Interviewer: What surface does this antibody Fv cover on its target, an acyl carrier protein from Pseudomonadota?

Designer: A patch of helices and loops, with exposed hydrophobic side chains flanked by acidic and basic ones. All structures and binding outcomes here are computed, not measured.

Interviewer: The target sequence is: MTIDIDELKNLILDAAEKEEPDGGISPDEVLFGEESRLDLDSIDALQISMAIQQRYGIRLSDSKETRRAMASLQSLAAFLSQ

The starting binder is: VH: QVQLQESGPGLVKPSETLSLTCTVSGGSISDSYYIWGWIRQPPGKGLEWIGSIWQDWWPNYNPSLKSRVTISVDTSKNQFSLKMNSMTAADTAVYYCARESAAPGGALDLRILIWFDYWGQGTLVTVSS VL: QSALTQPPSVSGAPGQRVAISCTGSSAKTRGVLVIHWYQQLPRTAPKLLIYGNSNRPSGVPDRFSGSQSGTSASLVITGLQPEDEADYFCQSFDSIGLEYVFGTGTKVTVL

Co-folded model of the target and the binder:
């Protein structure tokens, strides 16, 4: 499966109802936590997971796997490509 | 079918910490599509949401209780727990754990699409000297 | 005060229709009201009755129905039966207070 990182970025922003921050989002930029510019909480992560299941048919079911996959656009795209 | 069971002490002294555990059977607490919550009901009164946790991510709390509440999970035991500090007589209530479900999809904020589909039987916690 | 107001009580004879209102503020719902309903029989835990305004989970009789208009929702019980005597709570999300809120509750009495 080929994953378009720009499509993935837009899916995340739409699911969390966020606008793209100034300068865009780098593929290795952290998505969650205090260092993130996106101000996402755990319910945003759940909503993103549901959007991923709907768009790509891939279920993020394991907690540690989900946290690693959602660290950045790059890590998430790599996880979804497996 | 998922079942939830609260456990913990029924009596707590004023100023002490309440500690309750919810044991989940017939389903996995690590299931990414469910949220796990605590709700309480003072005798003869309505329901108050305390807080909820998704997987082992950081919890969301009722803002009026946030300063004294901690919710956590133990995935190896398929359990989630409630700790509430500085208990007073006003905290006397039946405490319920519950599973939360959501309607995926659409443009709506997921938070308005979350409901409590399975409840434990509840455990009465009395705060008394 | 709670964002969701319900009448304290309603009553009806067996076989009759009762309706329970649940009213929220448009500011607290962002103009989008989605209400879930719970039945609490005496001395028991709440049980999901209706979710997403109008959906019945498996096992809930079709004499229970829900609807929504504006900032108000309604639970209707037709063909009222003695076992319907219970407390009924609505629930939604308060987008200003960032909390899940339950309505004030309605006691249904079967005459």
């Amino acid at each position: 499966m080929t994953i378009d990182i720009d499509e993935l970025k837009n899916l995340i922003l739409d699911a969390a109802e966020k606008e793209e921050p100034d300068g865009g989002i780098s593929p290795d930029e952290v998505l969650f936590g205090e260092e993130s510019r996106l101000d996402l909480d755990s319910i945003d992560a759940l909503q993103i997971s549901m959007a991923i299941q709907q768009r790509y048919g891939i279920r993020l079911s394991d907690s540690k796997e989900t946290r690693r996959a959602m660290a950045s656009l790059q890590s998430l795209a790599a996880f979804l490509s497996q | 079918q998922v079942q939830l069971q609260e456990s913990g002490p029924g009596l707590v002294k004023p100023s002490e910490t309440l500690s309750l555990t919810c044991t989940v059977s017939g389903g996995s607490i690590s299931d990414s599509y469910y949220i796990w919550g605590w709700i309480r009901q003072p005798p003869g009164k309505g329901l108050e949401w305390i807080g909820s946790i998704w997987q082992d991510w950081w919890p969301n709390y009722n803002p009026s209780l946030k300063s004294r509440v901690t919710i956590s999970v133990d995935t190896s035991k398929n359990q989630f727990s409630l700790k509430m500090n500085s208990m007073t007589a006003a905290d006397t209530a039946v405490y319920y754990c519950a599973r939360e479900s959501a309607a995926p999809g659409g443009a709506l904020d997921l938070r308005i699409l979350i409901w409590f589909d399975y409840w434990g039987q509840g455990t009465l916690v009395t705060v008394s000297s | 005060q709670s964002a969701l107001t319900q009448p304290p009580s309603v009553s009806g004879a067996p076989g009759q229709r009762v309706a329970i209102s649940c009213t929220g503020s448009s500011a607290k719902t962002r103009g989008v009201l989605v209400i879930h309903w719970y039945q609490q029989l005496p001395r028991t835990a709440p049980k999901l009755l209706i979710y997403g305004n109008s959906n019945r989970p498996s096992g809930v009789p079709d004499r229970f129905s829900g609807s929504q208009s504006g900032t108000s929702a309604s639970l209707v019980i037709t063909g009222l039966q003695p076992e319907d005597e219970a407390d009924y709570f609505c629930q939604s999300f308060d987008s200003i207070g960032l909390e899940y809120v339950f309505g004030t509750g309605t006691k249904v009495t079967v005459l």

Numbering runs sequentially along each chain. HC and LC mark the binder's heavy and light chains, and unmarked residues are the target's. Does the first candidate, HC Trp57Asp, gain or lose affinity?

Designer: It is predicted to lose a great deal. In CDR-H2, HC Trp57 rests against Phe32, Ser42, Ala45, Thr66 and Arg67. A small, charged aspartate probably cannot replace that broad ring, though the variant yields no reliable pose to inspect. The starting design remains the current lead.

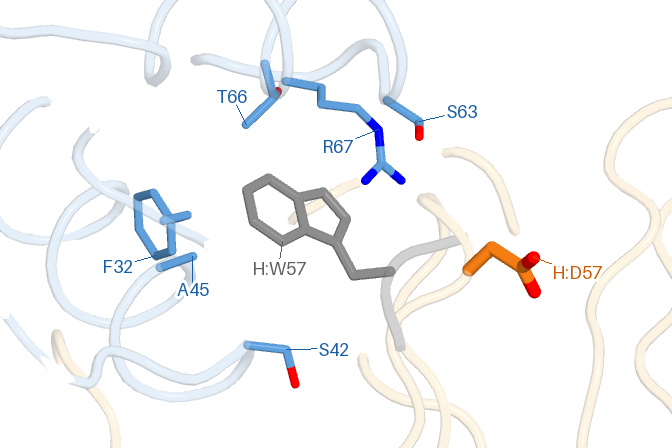
HC Trp57Asp is laid onto the earlier pose near Phe32 and Arg67, with the old side chain gray, the new one orange and target residues blue. These views use one predicted model apiece and draw its polar contacts as dashes; the discussion ignores those that don't recur across predictions.

Interviewer: Are HC Asp31Glu, Gln55Asn and Asp109Arg together expected to enhance or reduce affinity?

Designer: Expected to do neither, so the lead stays. HC Asp31 in CDR-H1 gives up its salt bridge to Arg59, and HC 55 in CDR-H2 its hydrogen bond to the Ser61 backbone. In CDR-H3, HC 109 no longer puts a negative charge near Glu17, although the arginine finds no steady partner. That relief, and new contacts from HC Tyr33, may offset the losses.

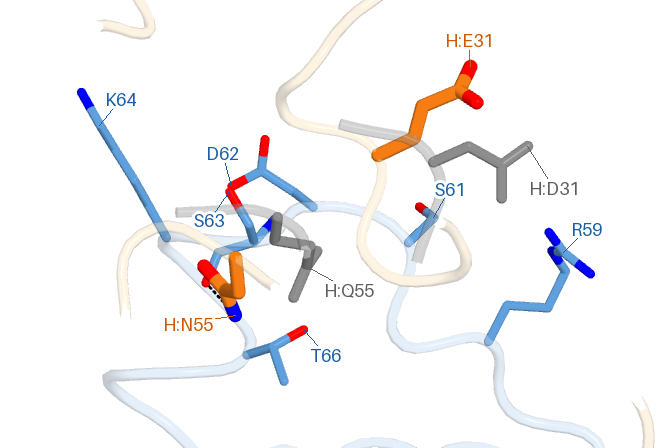
HC Gln55Asn and Asp31Glu are shown with Arg59, Ser61 and Ser63.

Interviewer: Is the HC Tyr33Trp variant a weaker or stronger partner?

Designer: Apparently neither, in the predictions, and it is not kept. Either ring at this CDR-H1 position lies against Gln53 and Arg59, so the extra bulk finds nothing new.

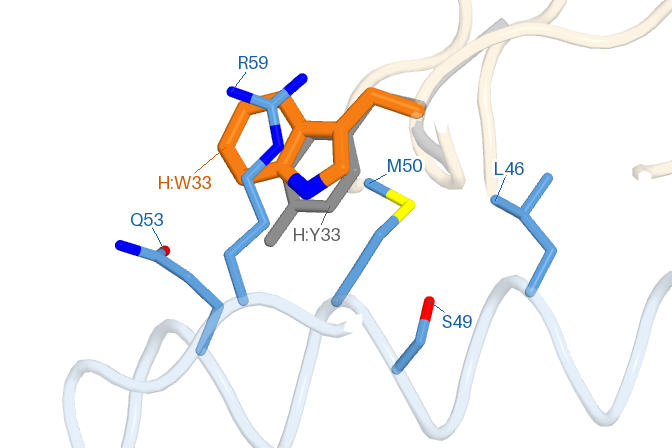
HC Tyr33Trp is shown with Gln53 and Arg59.

Interviewer: I wonder whether HC Asp31Gly, Tyr33Phe and Ile35Ser make it a weaker binder.

Designer: Yes, weaker by prediction, so the lead stands. The phenylalanine shifts onto Leu46, Ser49 and Met50, and the glycine trades the Arg59 salt bridge for a backbone hydrogen bond with Ser61. Serine only grazes Leu46, which HC Ile35 covers in the lead. Losing that hydrophobic contact may matter, but these CDR-H1 substitutions cannot be judged separately.

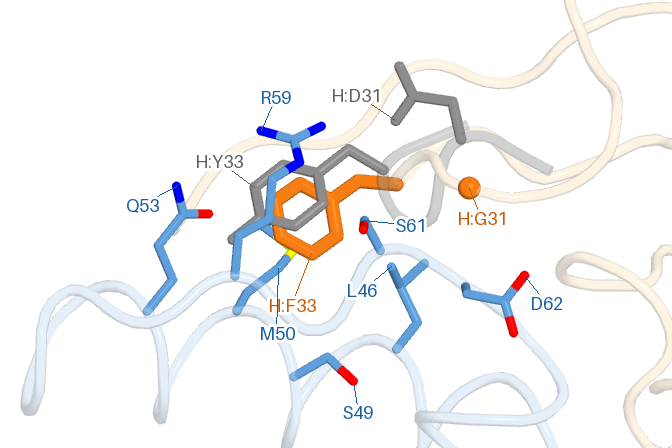
HC Tyr33Phe and Asp31Gly are shown with Leu46, Met50, Arg59 and Ser61.

Interviewer: Does affinity rise or fall with HC Ser32Arg, Pro104Ser and Leu110Tyr?

Designer: Predicted affinity falls steeply, and none is kept. HC Ser32 in CDR-H1 hydrogen-bonds to the Leu60 backbone. Arginine bonds to Ser49 and Gln53 instead, but brings positive charge close to Arg59, and the HC Asp31 salt bridge disappears. In CDR-H3, serine loses most of the proline's contact with Met50, while tyrosine leaves the leucine's site on Leu46, Gln47 and Met50 for Ala15 and Ala51. Repulsion and lost hydrophobic cover plausibly add up.

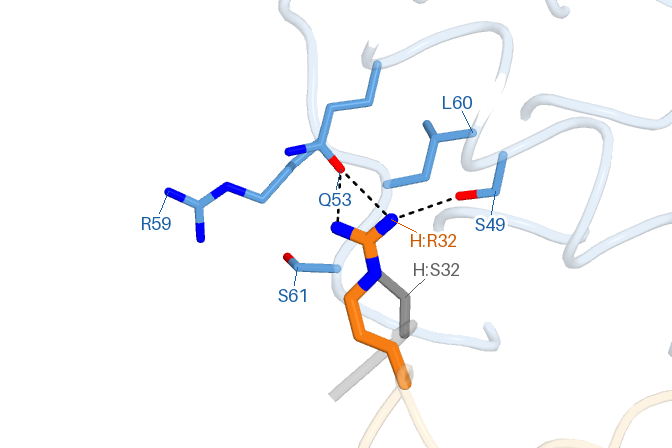
HC Ser32Arg is shown with Ser49, Gln53, Arg59 and Leu60.

Interviewer: Should HC Ser32Thr, Pro104Ser, Ala107Val and Arg111Gln be enhancing or reducing?

Designer: Reducing, according to the predictions, so the lead is unchanged. Threonine keeps the Leu60 hydrogen bond and adds one to Thr66, and valine, like the alanine before it, makes no lasting contact. The likelier costs are the loosened hold on Met50 and the loss of the salt bridges from HC Arg111, in CDR-H3, to Asp41 and Asp44.

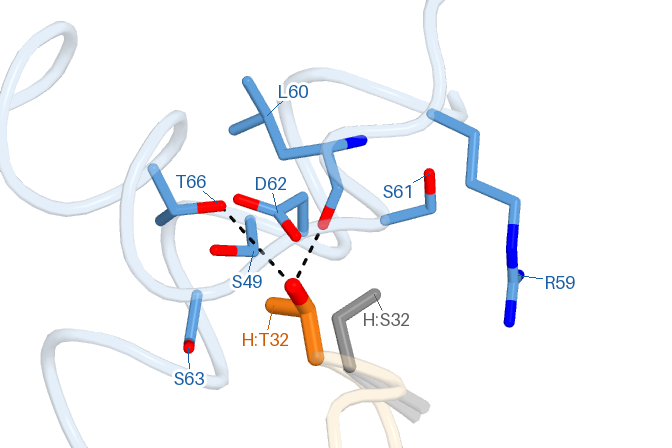
HC Ser32Thr is shown with Leu60 and Thr66.

Interviewer: Do HC Asp31Gln, Gln55Ser and Asn60Ile give a weaker or stronger partner?

Designer: Weaker, the modelling suggests, and they are dropped. Glutamine loses the Arg59 salt bridge, and serine bonds to Ser63 in place of Ser61. In CDR-H2, HC Asn60 hydrogen-bonds to Ser42, whereas isoleucine can only lean on Asp41 and Ile43. A nonpolar group may suit that polar spot poorly.

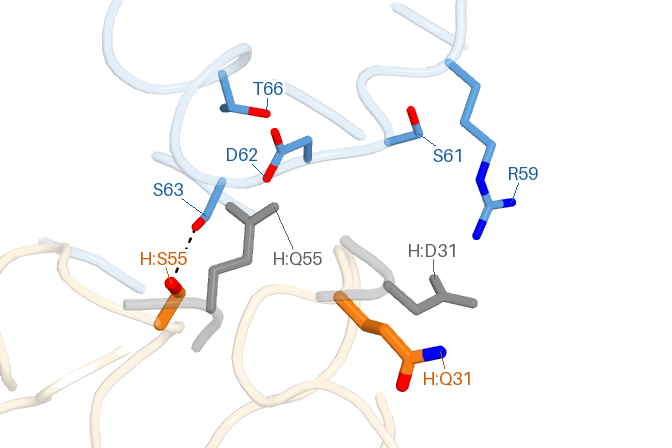
HC Gln55Ser and Asp31Gln are shown with Arg59, Ser61 and Ser63.

Interviewer: Might HC Asn60His and Pro104Phe, with LC Ser95Arg, weaken binding?

Designer: Not weaken; predicted binding is in fact stronger, and this becomes the current lead. Histidine preserves the Ser42 hydrogen bond and also touches Asp41. Phenylalanine extends the proline's contact from Met50 to Ala51. In CDR-L3, where serine has no steady partner, LC Arg95 forms salt bridges with Asp41 and Asp44, lies against Ile43 and hydrogen-bonds to Gln47, while HC Arg111 releases Asp44. Each new side chain suits its surroundings, but their shares of the gain are unknown.

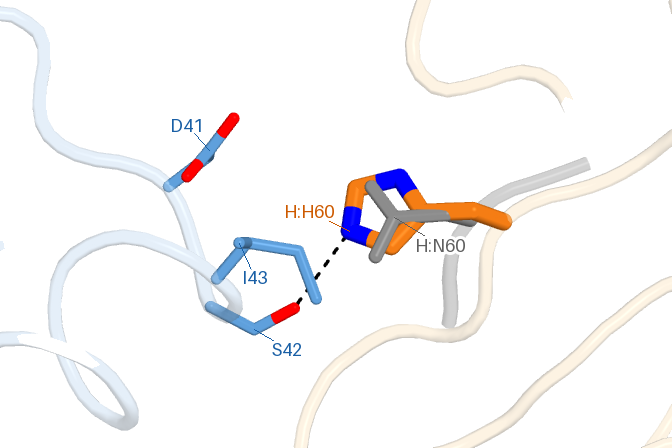
HC Asn60His is shown with Asp41, Ser42 and Ile43.

Interviewer: On that lead, do HC Ser30Lys, Ala103Gly and Phe104Met gain or lose affinity?

Designer: They are predicted to lose it and go no further. HC 30 in CDR-H1 and HC 103 in CDR-H3 only brush the target before and after. Methionine keeps Met50 but loses Ala51, so a flexible chain may cover this helix less well than a ring.

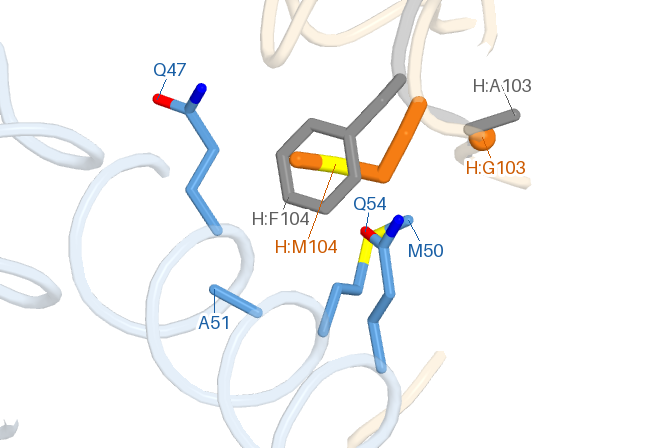
HC Phe104Met and Ala103Gly are shown with Met50 and Ala51.

Interviewer: What is expected of HC Ser30Tyr, Gln55Leu and Trp57Gly, enhancement or reduction?

Designer: A reduction is expected, so the lead holds. Tyrosine reaches Ser63 and leucine adds Thr66, but glycine abandons the tryptophan's packing on Phe32, Ser42 and Ala45 and scarcely meets Arg67. The Arg59 salt bridge also goes. Given the aspartate result, I suspect the missing ring most.

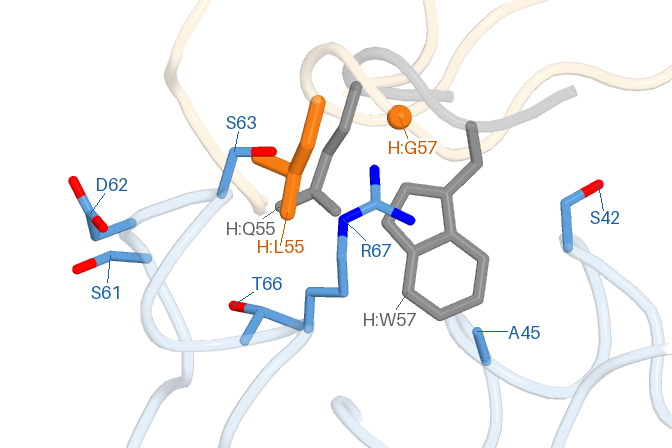
HC Trp57Gly and Gln55Leu are shown with Ser42, Ala45, Ser63, Thr66 and Arg67.

Interviewer: Is HC Gln55Asn on its own a weaker or stronger partner?

Designer: Neither, as modelled, and it is not adopted. Both amides sit against Ser63, and small contact gains and losses elsewhere seem to balance. Side-chain length appears to matter little here.

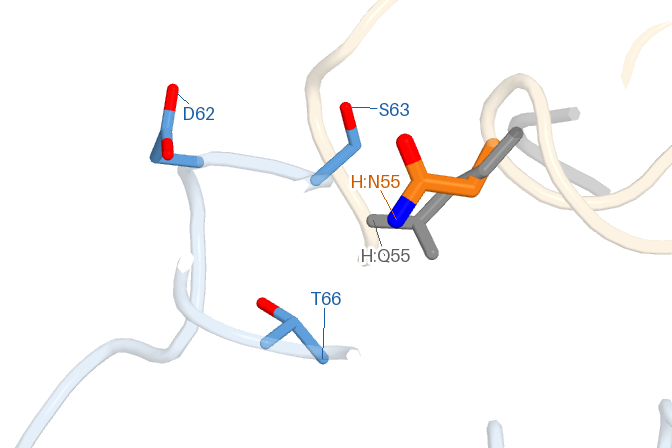
HC Gln55Asn is shown with Ser63 and Thr66.

Interviewer: Could you tell me whether HC Asp31Glu, Ile35Val and Ala107Lys make a weaker binder?

Designer: Yes, a weaker one in the predictions, leaving the lead in place. Lysine gains a backbone hydrogen bond to Gln54, but the shorter valine hardly reaches Leu46, and HC His60 loses its bond to Ser42. Glutamate again misses Arg59. Since an earlier candidate tolerates that, the other losses may weigh more.

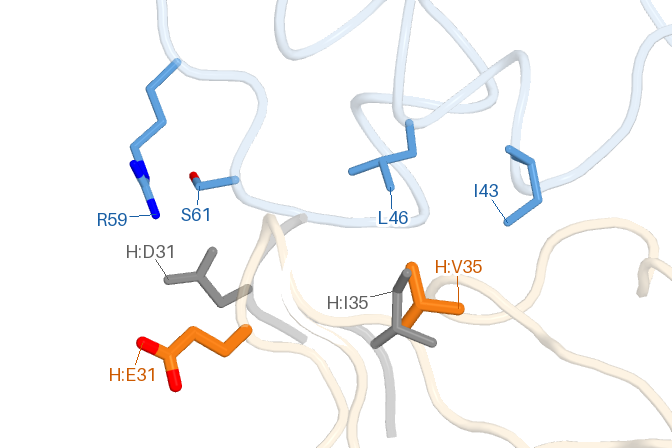
HC Ile35Val and Asp31Glu are shown with Leu46 and Arg59.

Interviewer: Is affinity gained or lost with HC Trp57Tyr, Phe104Thr and Ile112Leu?

Designer: Lost, by prediction, so these are set aside. Tyrosine retains only Arg67 among the tryptophan's partners, and threonine makes just a glancing contact with Met50. In CDR-H3, HC Ile112 covers Ile43, Leu46 and Gln47, while leucine moves to Met50. Hydrophobic coverage thins across the site, which probably explains the decline.

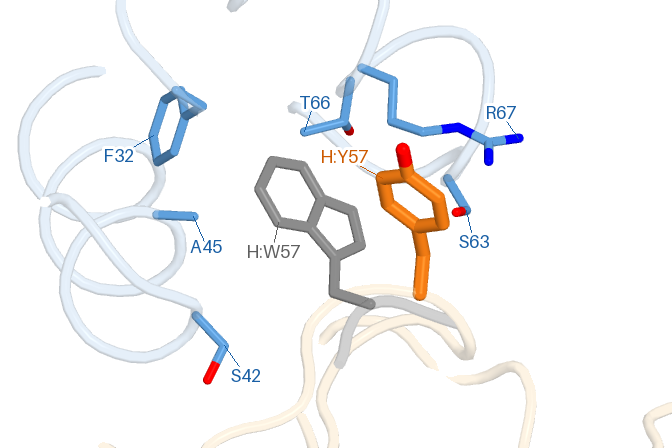
HC Trp57Tyr is shown with Phe32, Ser42, Ala45 and Arg67.

Interviewer: Is HC Trp54Met expected to be affinity-enhancing or affinity-reducing?

Designer: Expected to be enhancing, and it becomes the current lead. This CDR-H2 tryptophan touches Ser42, Ala45 and Leu46, while methionine keeps only Leu46, and HC Asp56 loses its salt bridge to Arg67. Those changes do not explain a gain. However, HC Ser32 picks up Ser63 and a backbone hydrogen bond with Ser61, and HC Tyr33 reaches Leu60, so less bulk may let CDR-H1 settle better.

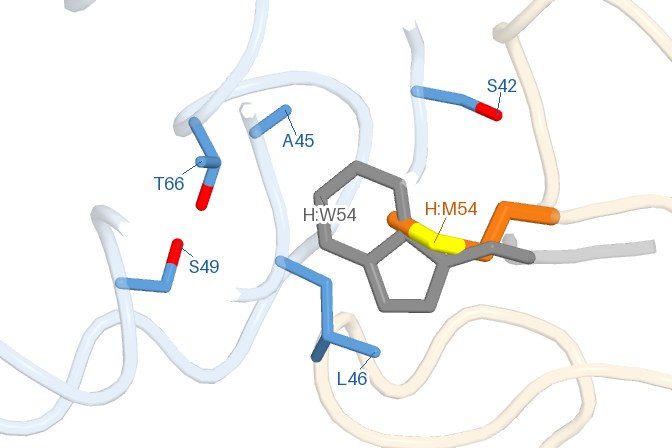
HC Trp54Met is shown with Ser42, Ala45 and Leu46.

Interviewer: Do HC Ser32Ile, Met54Leu, Gln55Gly and Ala107Pro make that lead a weaker or stronger partner?

Designer: Far stronger, the predictions indicate, and all are carried forward. Isoleucine gives up the serine's hydrogen bond to Leu60 but keeps the backbone bond with Ser61 and nestles among Ser49, Leu60, Ser61, Ser63 and Thr66. Leucine contacts Ser42 instead of Leu46, glycine largely withdraws from Ser63, and proline just skims Gln54. Nearby, HC Ser30 gains a hydrogen bond to Asp62, and HC Trp57 one to the Ser63 backbone. Isoleucine filling that niche is an appealing explanation, though no candidate tests it alone.

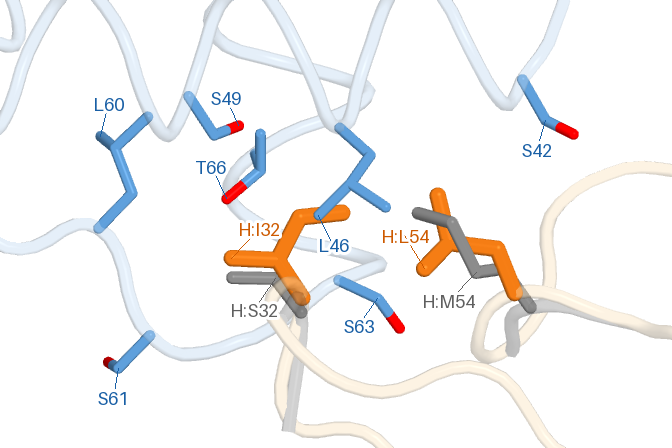
HC Ser32Ile and Met54Leu are shown with Ser42, Ser49, Leu60, Ser61 and Thr66.

Interviewer: Which design comes out best overall?

Designer: That last candidate, with a confidently modelled interface and far better predicted binding than the start. It carries HC Ser32Ile, Trp54Leu, Gln55Gly, Asn60His, Pro104Phe and Ala107Pro, plus LC Ser95Arg.

Its sequence is: VH: QVQLQESGPGLVKPSETLSLTCTVSGGSISDIYYIWGWIRQPPGKGLEWIGSILGDWWPHYNPSLKSRVTISVDTSKNQFSLKMNSMTAADTAVYYCARESAAFGGPLDLRILIWFDYWGQGTLVTVSS VL: QSALTQPPSVSGAPGQRVAISCTGSSAKTRGVLVIHWYQQLPRTAPKLLIYGNSNRPSGVPDRFSGSQSGTSASLVITGLQPEDEADYFCQSFDRIGLEYVFGTGTKVTVL

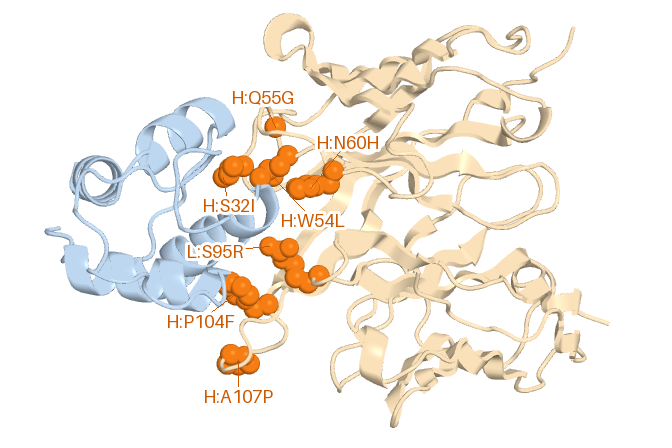
The whole final complex is shown with the target pale blue, the binder pale orange and side chains that differ from the start as orange spheres.

Interviewer: What does this target want from a binder?

Designer: The predictions favor hydrophobic cover with well-placed polar partners around it. That means tryptophan at HC 57 against Phe32 and Arg67, phenylalanine at HC 104 over Met50 and Ala51, and isoleucines at HC 35 and HC 112 on Leu46. Near Leu60, they favor isoleucine at HC 32 and an aromatic ring at HC 33, with something slimmer than tryptophan at HC 54. Arginine at LC 95 complements Asp41 and Asp44, and histidine at HC 60 bonds to Ser42. Aspartate at HC 31 pairs with Arg59, though that bridge can be spared.

They disfavor replacing HC Trp57, shrinking the side chains on Leu46 and Met50, placing positive charge beside Arg59, and leaving the acidic patch without a basic partner. Much of this is inferred from grouped substitutions; the most direct evidence is for keeping the large ring at HC 57 and reducing the bulk at HC 54.